Designing a minibinder for dynein light chain

The target is dynein light chain from Hexamita inflata.

Target sequence: MTQADVKELYERIPKHIGVAGFIIFTDEGVKIESSFQDEETFKYRKEILQFALTSRAAIQDIDPNNELHYLRVRSDRREYICIPRDKYFIIVITLPDKIQELKKMGVEKKDK

Starting binder sequence: HKSIKSRKPFLKLFIQIIQIVIKLMDNDYEELRKELEEIKEKFREIMERDDEEAEEEAEELDERLDELLKRYGIEVEVTISTKH

Backbone model:
């Protein structure tokens, strides 16, 4: 992945409704890119990345022909979306409260 | 299969998911956190067993976890793709 690819991804992620931010880590925990300040970025590394990596390994233990496509955990306040790639791991954080406000206005997009 | 051997890889996954959920929760959900920690530890104990009661206990813990997550409105999605 080139620097231009990372920049394009970075610019697209923040524009989605409800996205609070994102972080890209290597599998070793090295920050490639983050929309958060360093203290918060390393908090997410400590709290989320290791468990997401271990989940990927557990899925391979179940069937080595399969791989984790993504892992999503959501509460009423915050949602983590963990997306593994070949040499990095993308963590997207969303705020479900903003999505609920859009539902009140009757706006819901399902376009993929 | 109903055997505990076929469940153990899924138990590993559930333990990691529980740990992510615990980190998702701030201090506001102390009761939920304590119940999740208890379920996690029981899954870990089951991982060390091979008896028929372990399989039944794992099923009960799966149901307890599902009910707990629903009670607190927590959604978990794991999507898997095939390697080529």
């Amino acid at each position: 992945m080139t620097q231009a690819d990372v920049k394009e991804l970075y610019e697209r992620i923040p524009k989605h409704i409800g996205v609070a931010g994102f972080i890209i880590f290597t599998d070793e925990g090295v920050k490639i890119e983050s929309s958060f300040q360093d203290e918060e970025t390393f908090k997410y590394r400590k709290e989320i990345l290791q468990f997401a990596l271990t989940s990927r390994a557990a899925i391979q233990d179940i069937d080595p022909n399969n791989e984790l496509h993504y892992l999503r955990v959501r509460s009423d306040r915050r949602e983590y979306i963990c997306i593994p790639r070949d040499k990095y791991f993308i963590i997207v954080i969303t705020l479900p409260d903003k999505i609920q406000e859009l539902k009140k206005m009757g706006v819901e997009k399902k376009d993929k | 299969h109903k055997s505990i051997k076929s469940r153990k890889p899924f138990l590993k996954l559930f333990i990691q998911i529980i740990q992510i959920v615990i980190k998702l929760m701030d201090n506001d959900y102390e009761e939920l956190r304590k119940e999740l920690e208890e379920i996690k530890e029981k899954f870990r104990e089951i991982m060390e067993r091979d008896d028929e009661e372990a399989e039944e206990e794992a099923e009960e813990l799966d149901e307890r976890l599902d009910e707990l997550l629903k009670r607190y409105g927590i959604e978990v999605e794991v999507t898997i793709s095939t390697k080529h």

Nothing here rests on a binding measurement: every structure and every outcome is predicted.

Step 1. The swaps L24F+D28E+I74L+T79V give a design inferior by the score to the starting binder, which remains the baseline. In the binder's first helix, L24 lies against target V73, R74, R78 and Y80, whereas F24 has only a backbone hydrogen bond to R78. Binder loop position 28 loses its salt bridge to target R77, while positions 74 and 79 keep their partners. The lost packing and charge pair are plausible causes, but no swap is isolated.

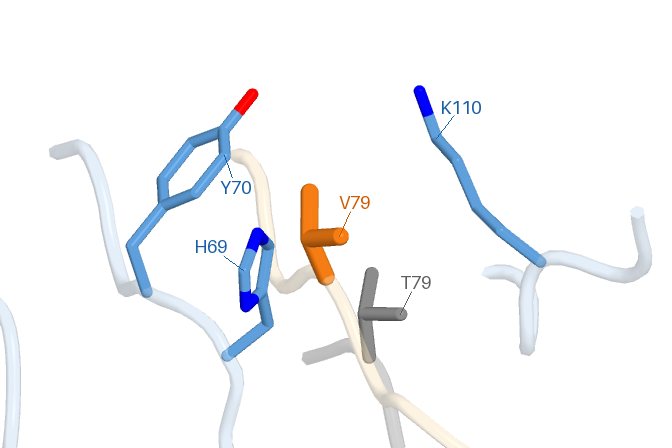
T79V is shown with the old side chain in gray, the new one in orange, and target H69, Y70 and K110 in blue. These views use one predicted model apiece and draw its polar contacts as dashes; the description keeps to bonds found in a majority of the models.

Step 2. K23N is superior by the score and becomes the baseline. On the binder helix, lysine rests against target E47 and F51. Asparagine leaves F51 but hydrogen-bonds to the backbone of E47, and binder I17 gains contact with target L71. A short amide may seat the helix better than a long, flexible lysine.

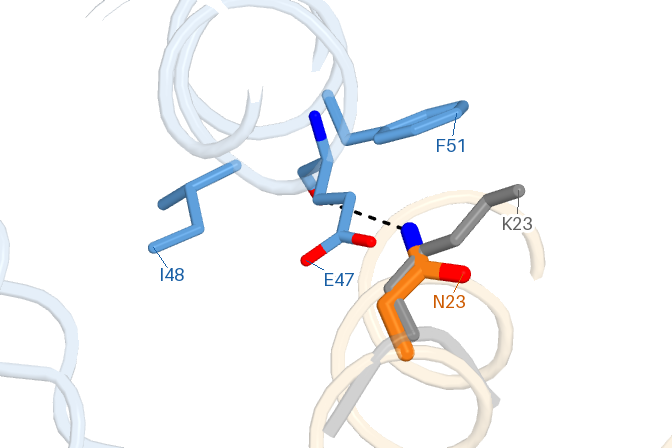
K23N is shown with target E47, I48 and F51.

Step 3. With V78Y, the design is inferior by the score. This valine, on the binder strand that pairs with the target's sheet, grazes target I59, L68, Y70 and L71. Tyrosine settles against L71 alone, and binder K83 loses a hydrogen bond to the backbone of target P64. The ring may be too bulky to fit without disturbing the strand.

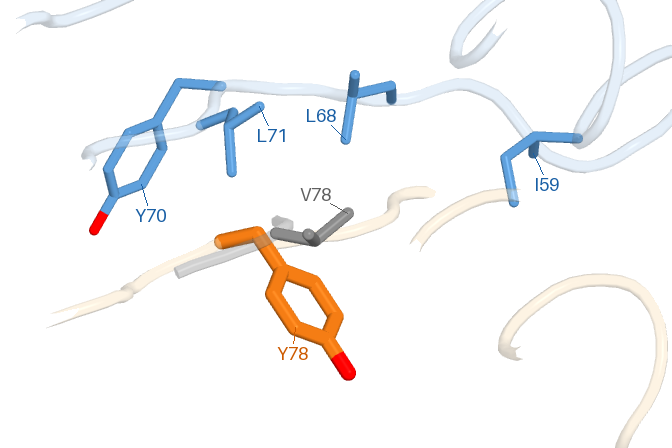
V78Y is shown among target I59, L68, Y70 and L71.

Step 4. I20H proves superior by the score and joins K23N in the baseline. Isoleucine on the binder helix touches target F51 and V73; histidine lies against target E47, Q50 and F51 and hydrogen-bonds to E47. Its polar ring probably suits a patch that combines an acid with an aromatic side chain. Neighboring contacts shift too: binder L13 trades target I59 for T54 and A58, and binder I17 moves from target L71 to F51.

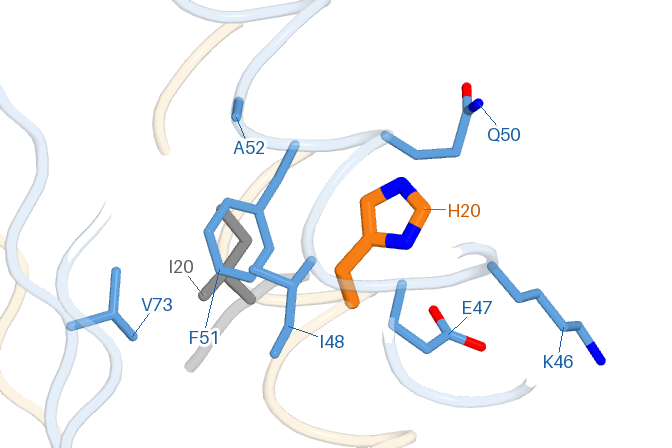
I20H is shown with nearby target residues, including E47, Q50, F51 and V73.

Step 5. T82N leaves the score about level, so threonine stays. Either residue at this binder strand position only brushes target N65 and N66, which suggests that the side chain contributes little.

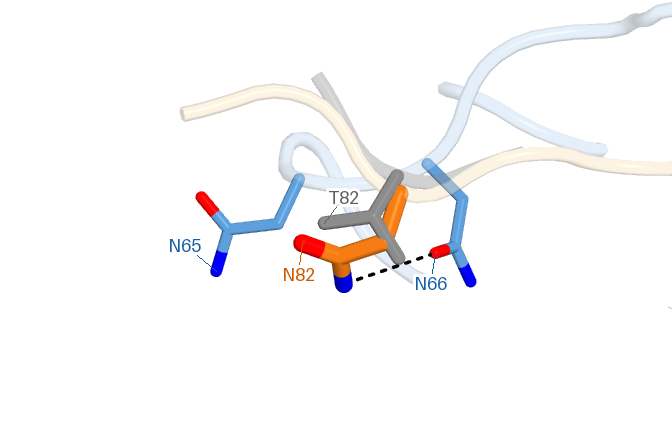
T82N is shown beside target N65 and N66.

Step 6. L13M roughly ties with the baseline and is not kept. Methionine on the binder helix retains leucine's contacts with target S55 and A58 but gives up T54, which binder Q16 picks up. The two hydrophobic side chains appear to cover this surface about equally well.

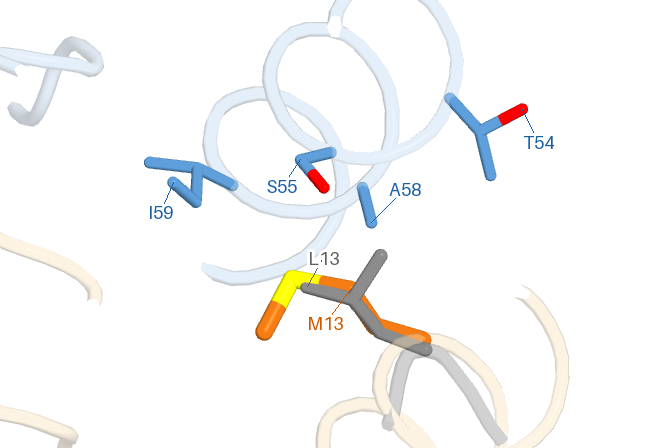
L13M is shown with target T54, S55, A58 and I59.

Step 7. The combination K5R+S6Q+T79N+S81K is superior by the score, and all four swaps enter the baseline. On the binder strand, N79 adds hydrogen bonds to target H69 and Y70, while K81 lies against target E67 and H69 and forms a salt bridge with E67. Both preserve the backbone pairing. On the binder helix, Q6 newly reaches target I62, while position 5 still has no lasting contact. Polar reinforcement of the paired strands is a reasonable explanation, although no single swap can take the credit.

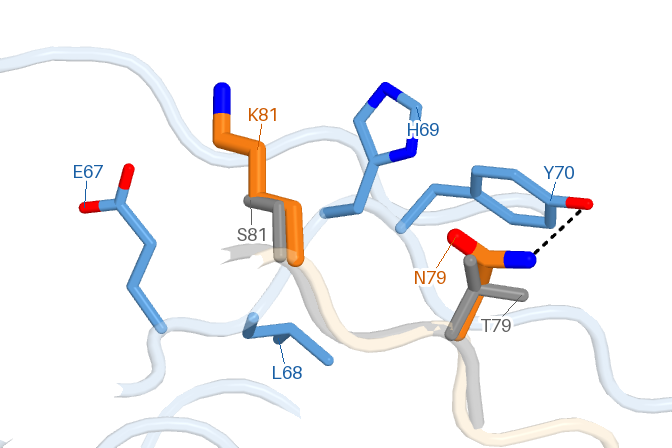
T79N+S81K is shown with target E67, L68, H69 and Y70.

Step 8. E77D makes little difference to the score and is set aside. The shorter acid keeps the binder strand's backbone pairing with target R72 and rests against that residue, but loses the salt bridge to it and the hydrogen bond to target Y70. Those two interactions seem dispensable.

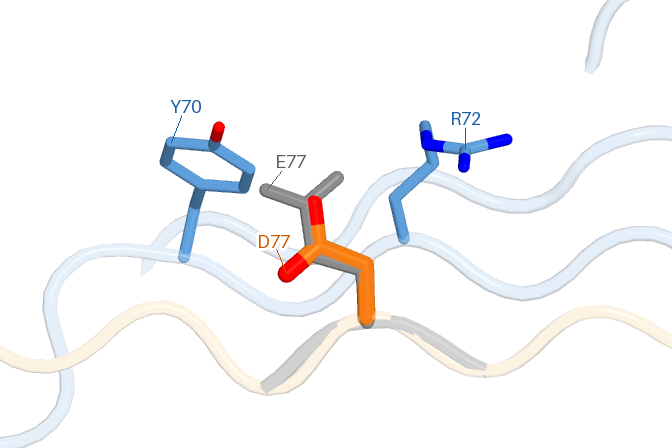
E77D is shown next to target Y70 and R72.

Step 9. N79R scores about the same as the baseline, which keeps asparagine. Arginine gives up the packing and extra hydrogen bond with target H69, but retains those with target Y70 and the backbone bonds to both. The backbone pairing may matter more here than the side chain.

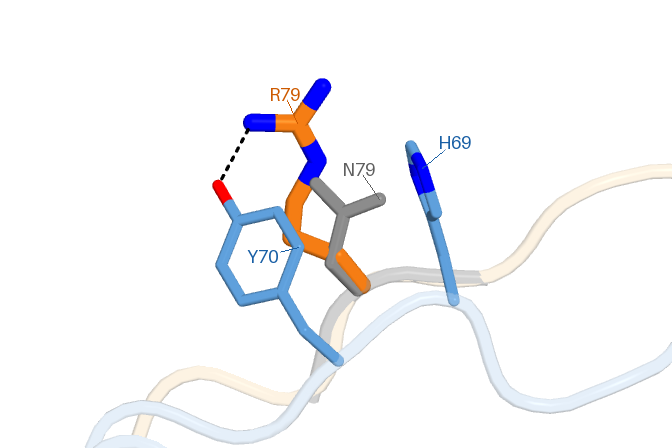
N79R is shown with target H69 and Y70.

Step 10. V21L+V78W+N79S+I80S comes out inferior by the score. Binder L21 reaches target V73, S75 and Y80, and binder W78 adds target L68. However, serine at binder position 79 loses asparagine's extra hydrogen bonds, and serine at 80 loses isoleucine's contact with target I59. These losses, or crowding by tryptophan, could outweigh the added packing; the four effects cannot be separated.

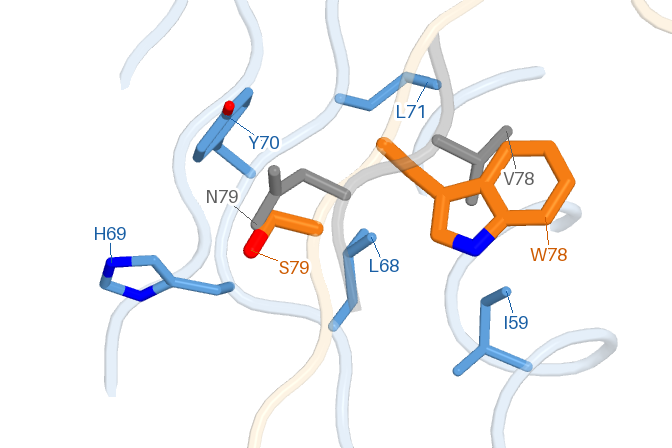
V78W+N79S is shown with target I59, L68, H69, Y70 and L71.

Step 11. M25N is far inferior by the score. Methionine, in the loop after the binder helix, rests on target D76, whereas asparagine only skims target S75 and D76. Binder D26 also loses its backbone hydrogen bond to D76. The long, nonpolar side chain may help hold the two loops together.

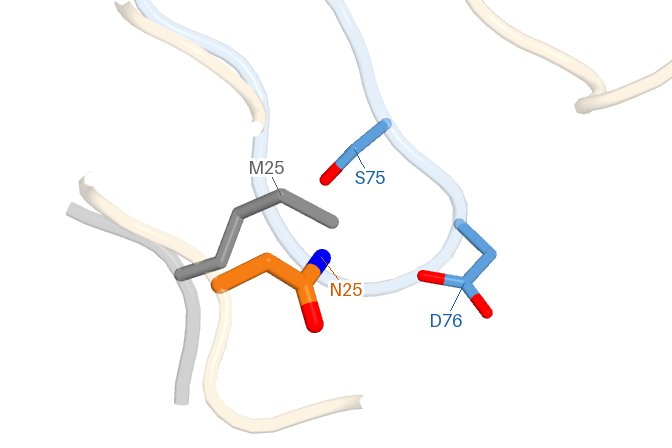
M25N is shown beside target S75 and D76.

Step 12. Q16D+L24Q+E75I+K83E yields a design far inferior by the score. In the current baseline, binder L24 nestles among target K43, Y44, E47, I48 and Y80; glutamine keeps only E47. Binder D16 loses hold of target T54, binder I75 cannot keep the salt bridge to target R72, and binder E83 puts a negative charge near target E67. Reduced hydrophobic packing and poorer charge matching may both contribute.

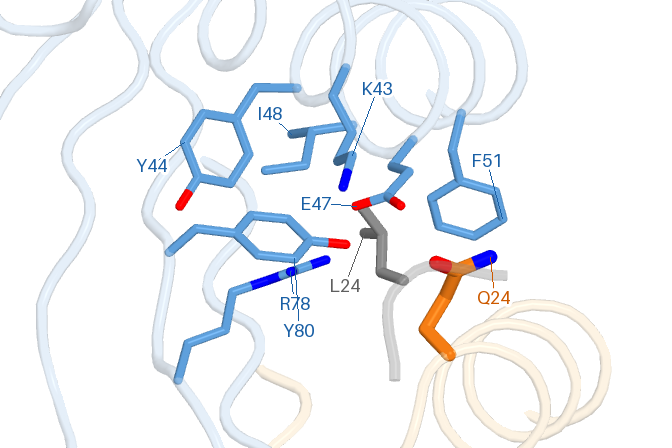
L24Q is shown with target residues including K43, Y44, E47, I48 and Y80.

Step 13. By the score, H20L is inferior to the baseline. Leucine touches target F51 and L71 but lacks histidine's hydrogen bond to target E47 and its contact with Q50. Together with the earlier isoleucine, this suggests that a purely aliphatic side chain leaves the polar part of the patch unsatisfied.

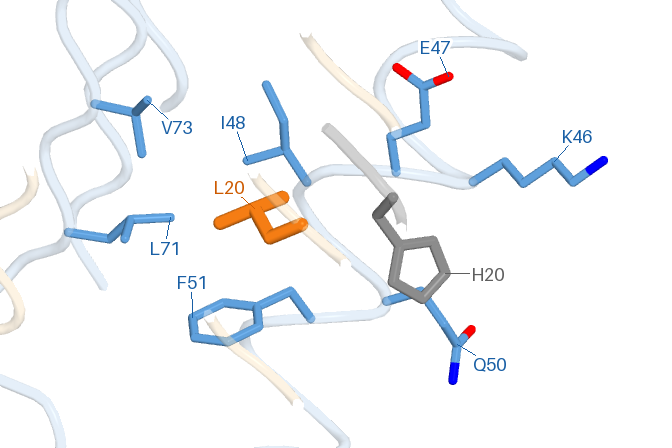
H20L is shown with target residues including E47, Q50, F51 and L71.

Step 14. H20Y is inferior by the score, and by a wide margin. Tyrosine spreads over target E47, I48, F51, V73 and Y80, yet makes no hydrogen bond to E47. Farther along the helix, binder Q6, F10 and L13 lose target I62, I59 and T54, respectively, as they also do with H20L. Histidine's advantage therefore seems to come from its compact size and hydrogen bonding, which another aromatic ring need not reproduce.

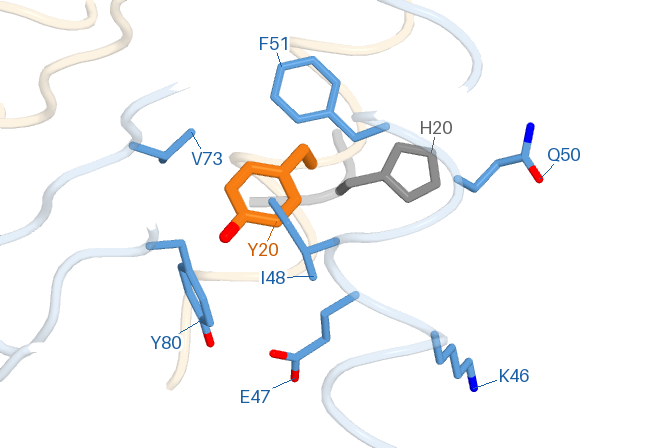
H20Y is shown with target residues including E47, I48, F51, V73 and Y80.

Step 15. L24F, now made alone, is far inferior by the score. Phenylalanine keeps target E47 but loses leucine's contacts with K43, Y44, I48 and Y80, and the same distant helix contacts disappear as in step 14. Hydrophobicity alone appears insufficient: a rigid, flat ring probably cannot settle where the branched leucine does.

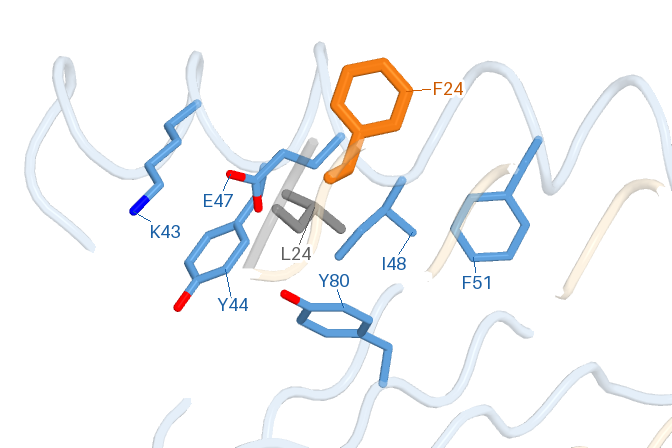
L24F is shown among target K43, Y44, E47, I48, F51 and Y80.

Step 16. After L13I+L24Q+E77L+V78I, the design is far inferior by the score. Binder Q24 makes only glancing contact with target K43, R78 and Y80. Binder position 13 loses target A58, position 77 loses its side-chain bonds to target Y70 and R72, and position 78 loses target L71. Removing L24 is a likely contributor, given step 15, but the other swaps may share the cost.

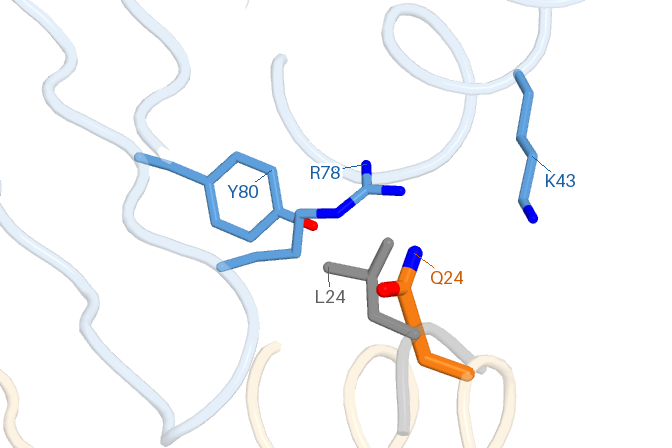
L24Q is shown with target K43, R78 and Y80, the old binder being overlaid on the new pose.

Step 17. M25I leaves the design far inferior by the score. Isoleucine loses methionine's contact with target D76 and finds no stable replacement. Since a polar and a hydrophobic substitute both fare poorly, methionine's reach and flexibility are probably what this loop position needs.

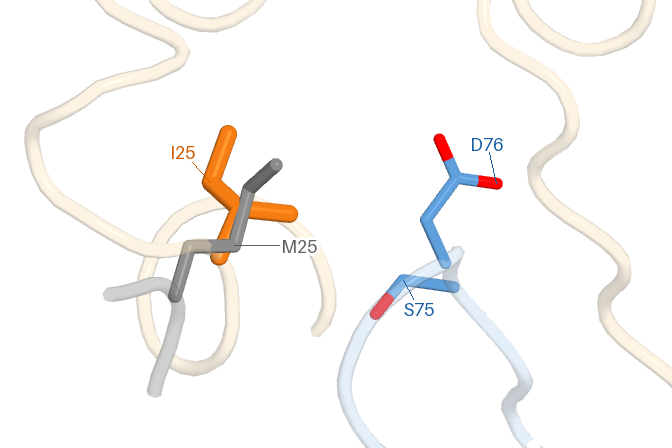
M25I is shown beside target S75 and D76.

Step 18. E77Y is about even with the baseline and is not adopted. Tyrosine lies against target Y70 and R72 and preserves the backbone pairing, without glutamate's hydrogen bond or salt bridge. As with aspartate, the position seems tolerant while the strands stay paired.

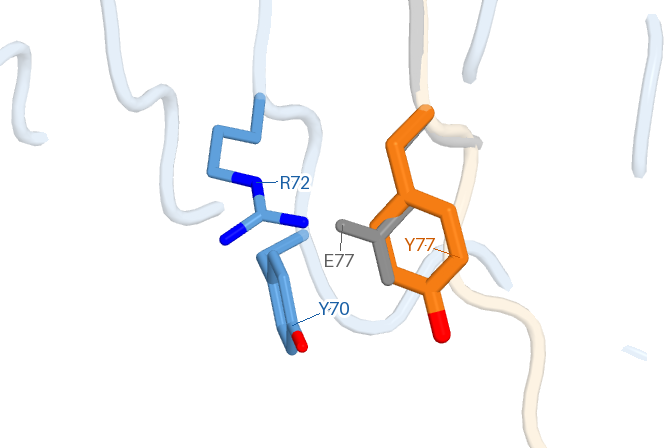
E77Y is shown next to target Y70 and R72.

Step 19. With Q16F the score is essentially unchanged, and glutamine stays. Phenylalanine on the binder helix keeps the contact with target T54 and adds target F51. The contacts do not explain why this extra packing brings no gain.

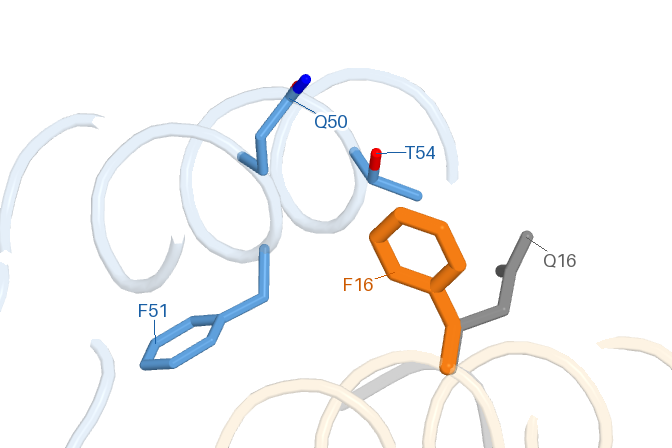
Q16F is shown with target Q50, F51 and T54.

The best design overall is the baseline from step 7, carrying K5R+S6Q+I20H+K23N+T79N+S81K. It is far superior to the starting binder by the score, and its interface is predicted with confidence.

Final binder sequence: HKSIRQRKPFLKLFIQIIQHVINLMDNDYEELRKELEEIKEKFREIMERDDEEAEEEAEELDERLDELLKRYGIEVEVNIKTKH

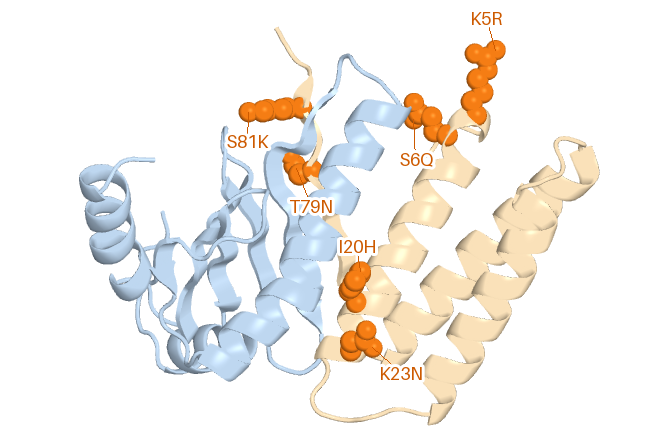
The final complex is shown with the target in pale blue, the binder in pale orange, and side chains that differ from the start as orange spheres.

Against this target, the predictions favor a binder that lays a helix along the target's helix and pairs a strand with its sheet. The most selective positions tested cluster near the end of the binder helix. They are histidine at 20, hydrogen-bonded to target E47 beside F51; a short amide at 23, also facing E47; leucine at 24, fitted among target Y44, I48 and Y80; and methionine at 25, reaching target D76. Earlier in that helix, hydrophobic side chains at binder 10 and 13 cover the target surface from T54 to I62, with leucine or methionine serving at 13.

On the binder strand and the loop beyond it, the predictions favor backbone pairing from positions 75 to 83, with valine at 78 and isoleucine at 80 facing target I59. Asparagine at 79 and lysine at 81, opposite target H69, Y70 and E67, are favored as part of a group of swaps. Binder positions 16, 77, 79 and 82 tolerate the single swaps tried. The changes to avoid, by these predictions, are large rings at 24 or 78, aliphatic residues or tyrosine at 20, shorter side chains at 25, and probably a polar residue at 24 or an acid near target E67.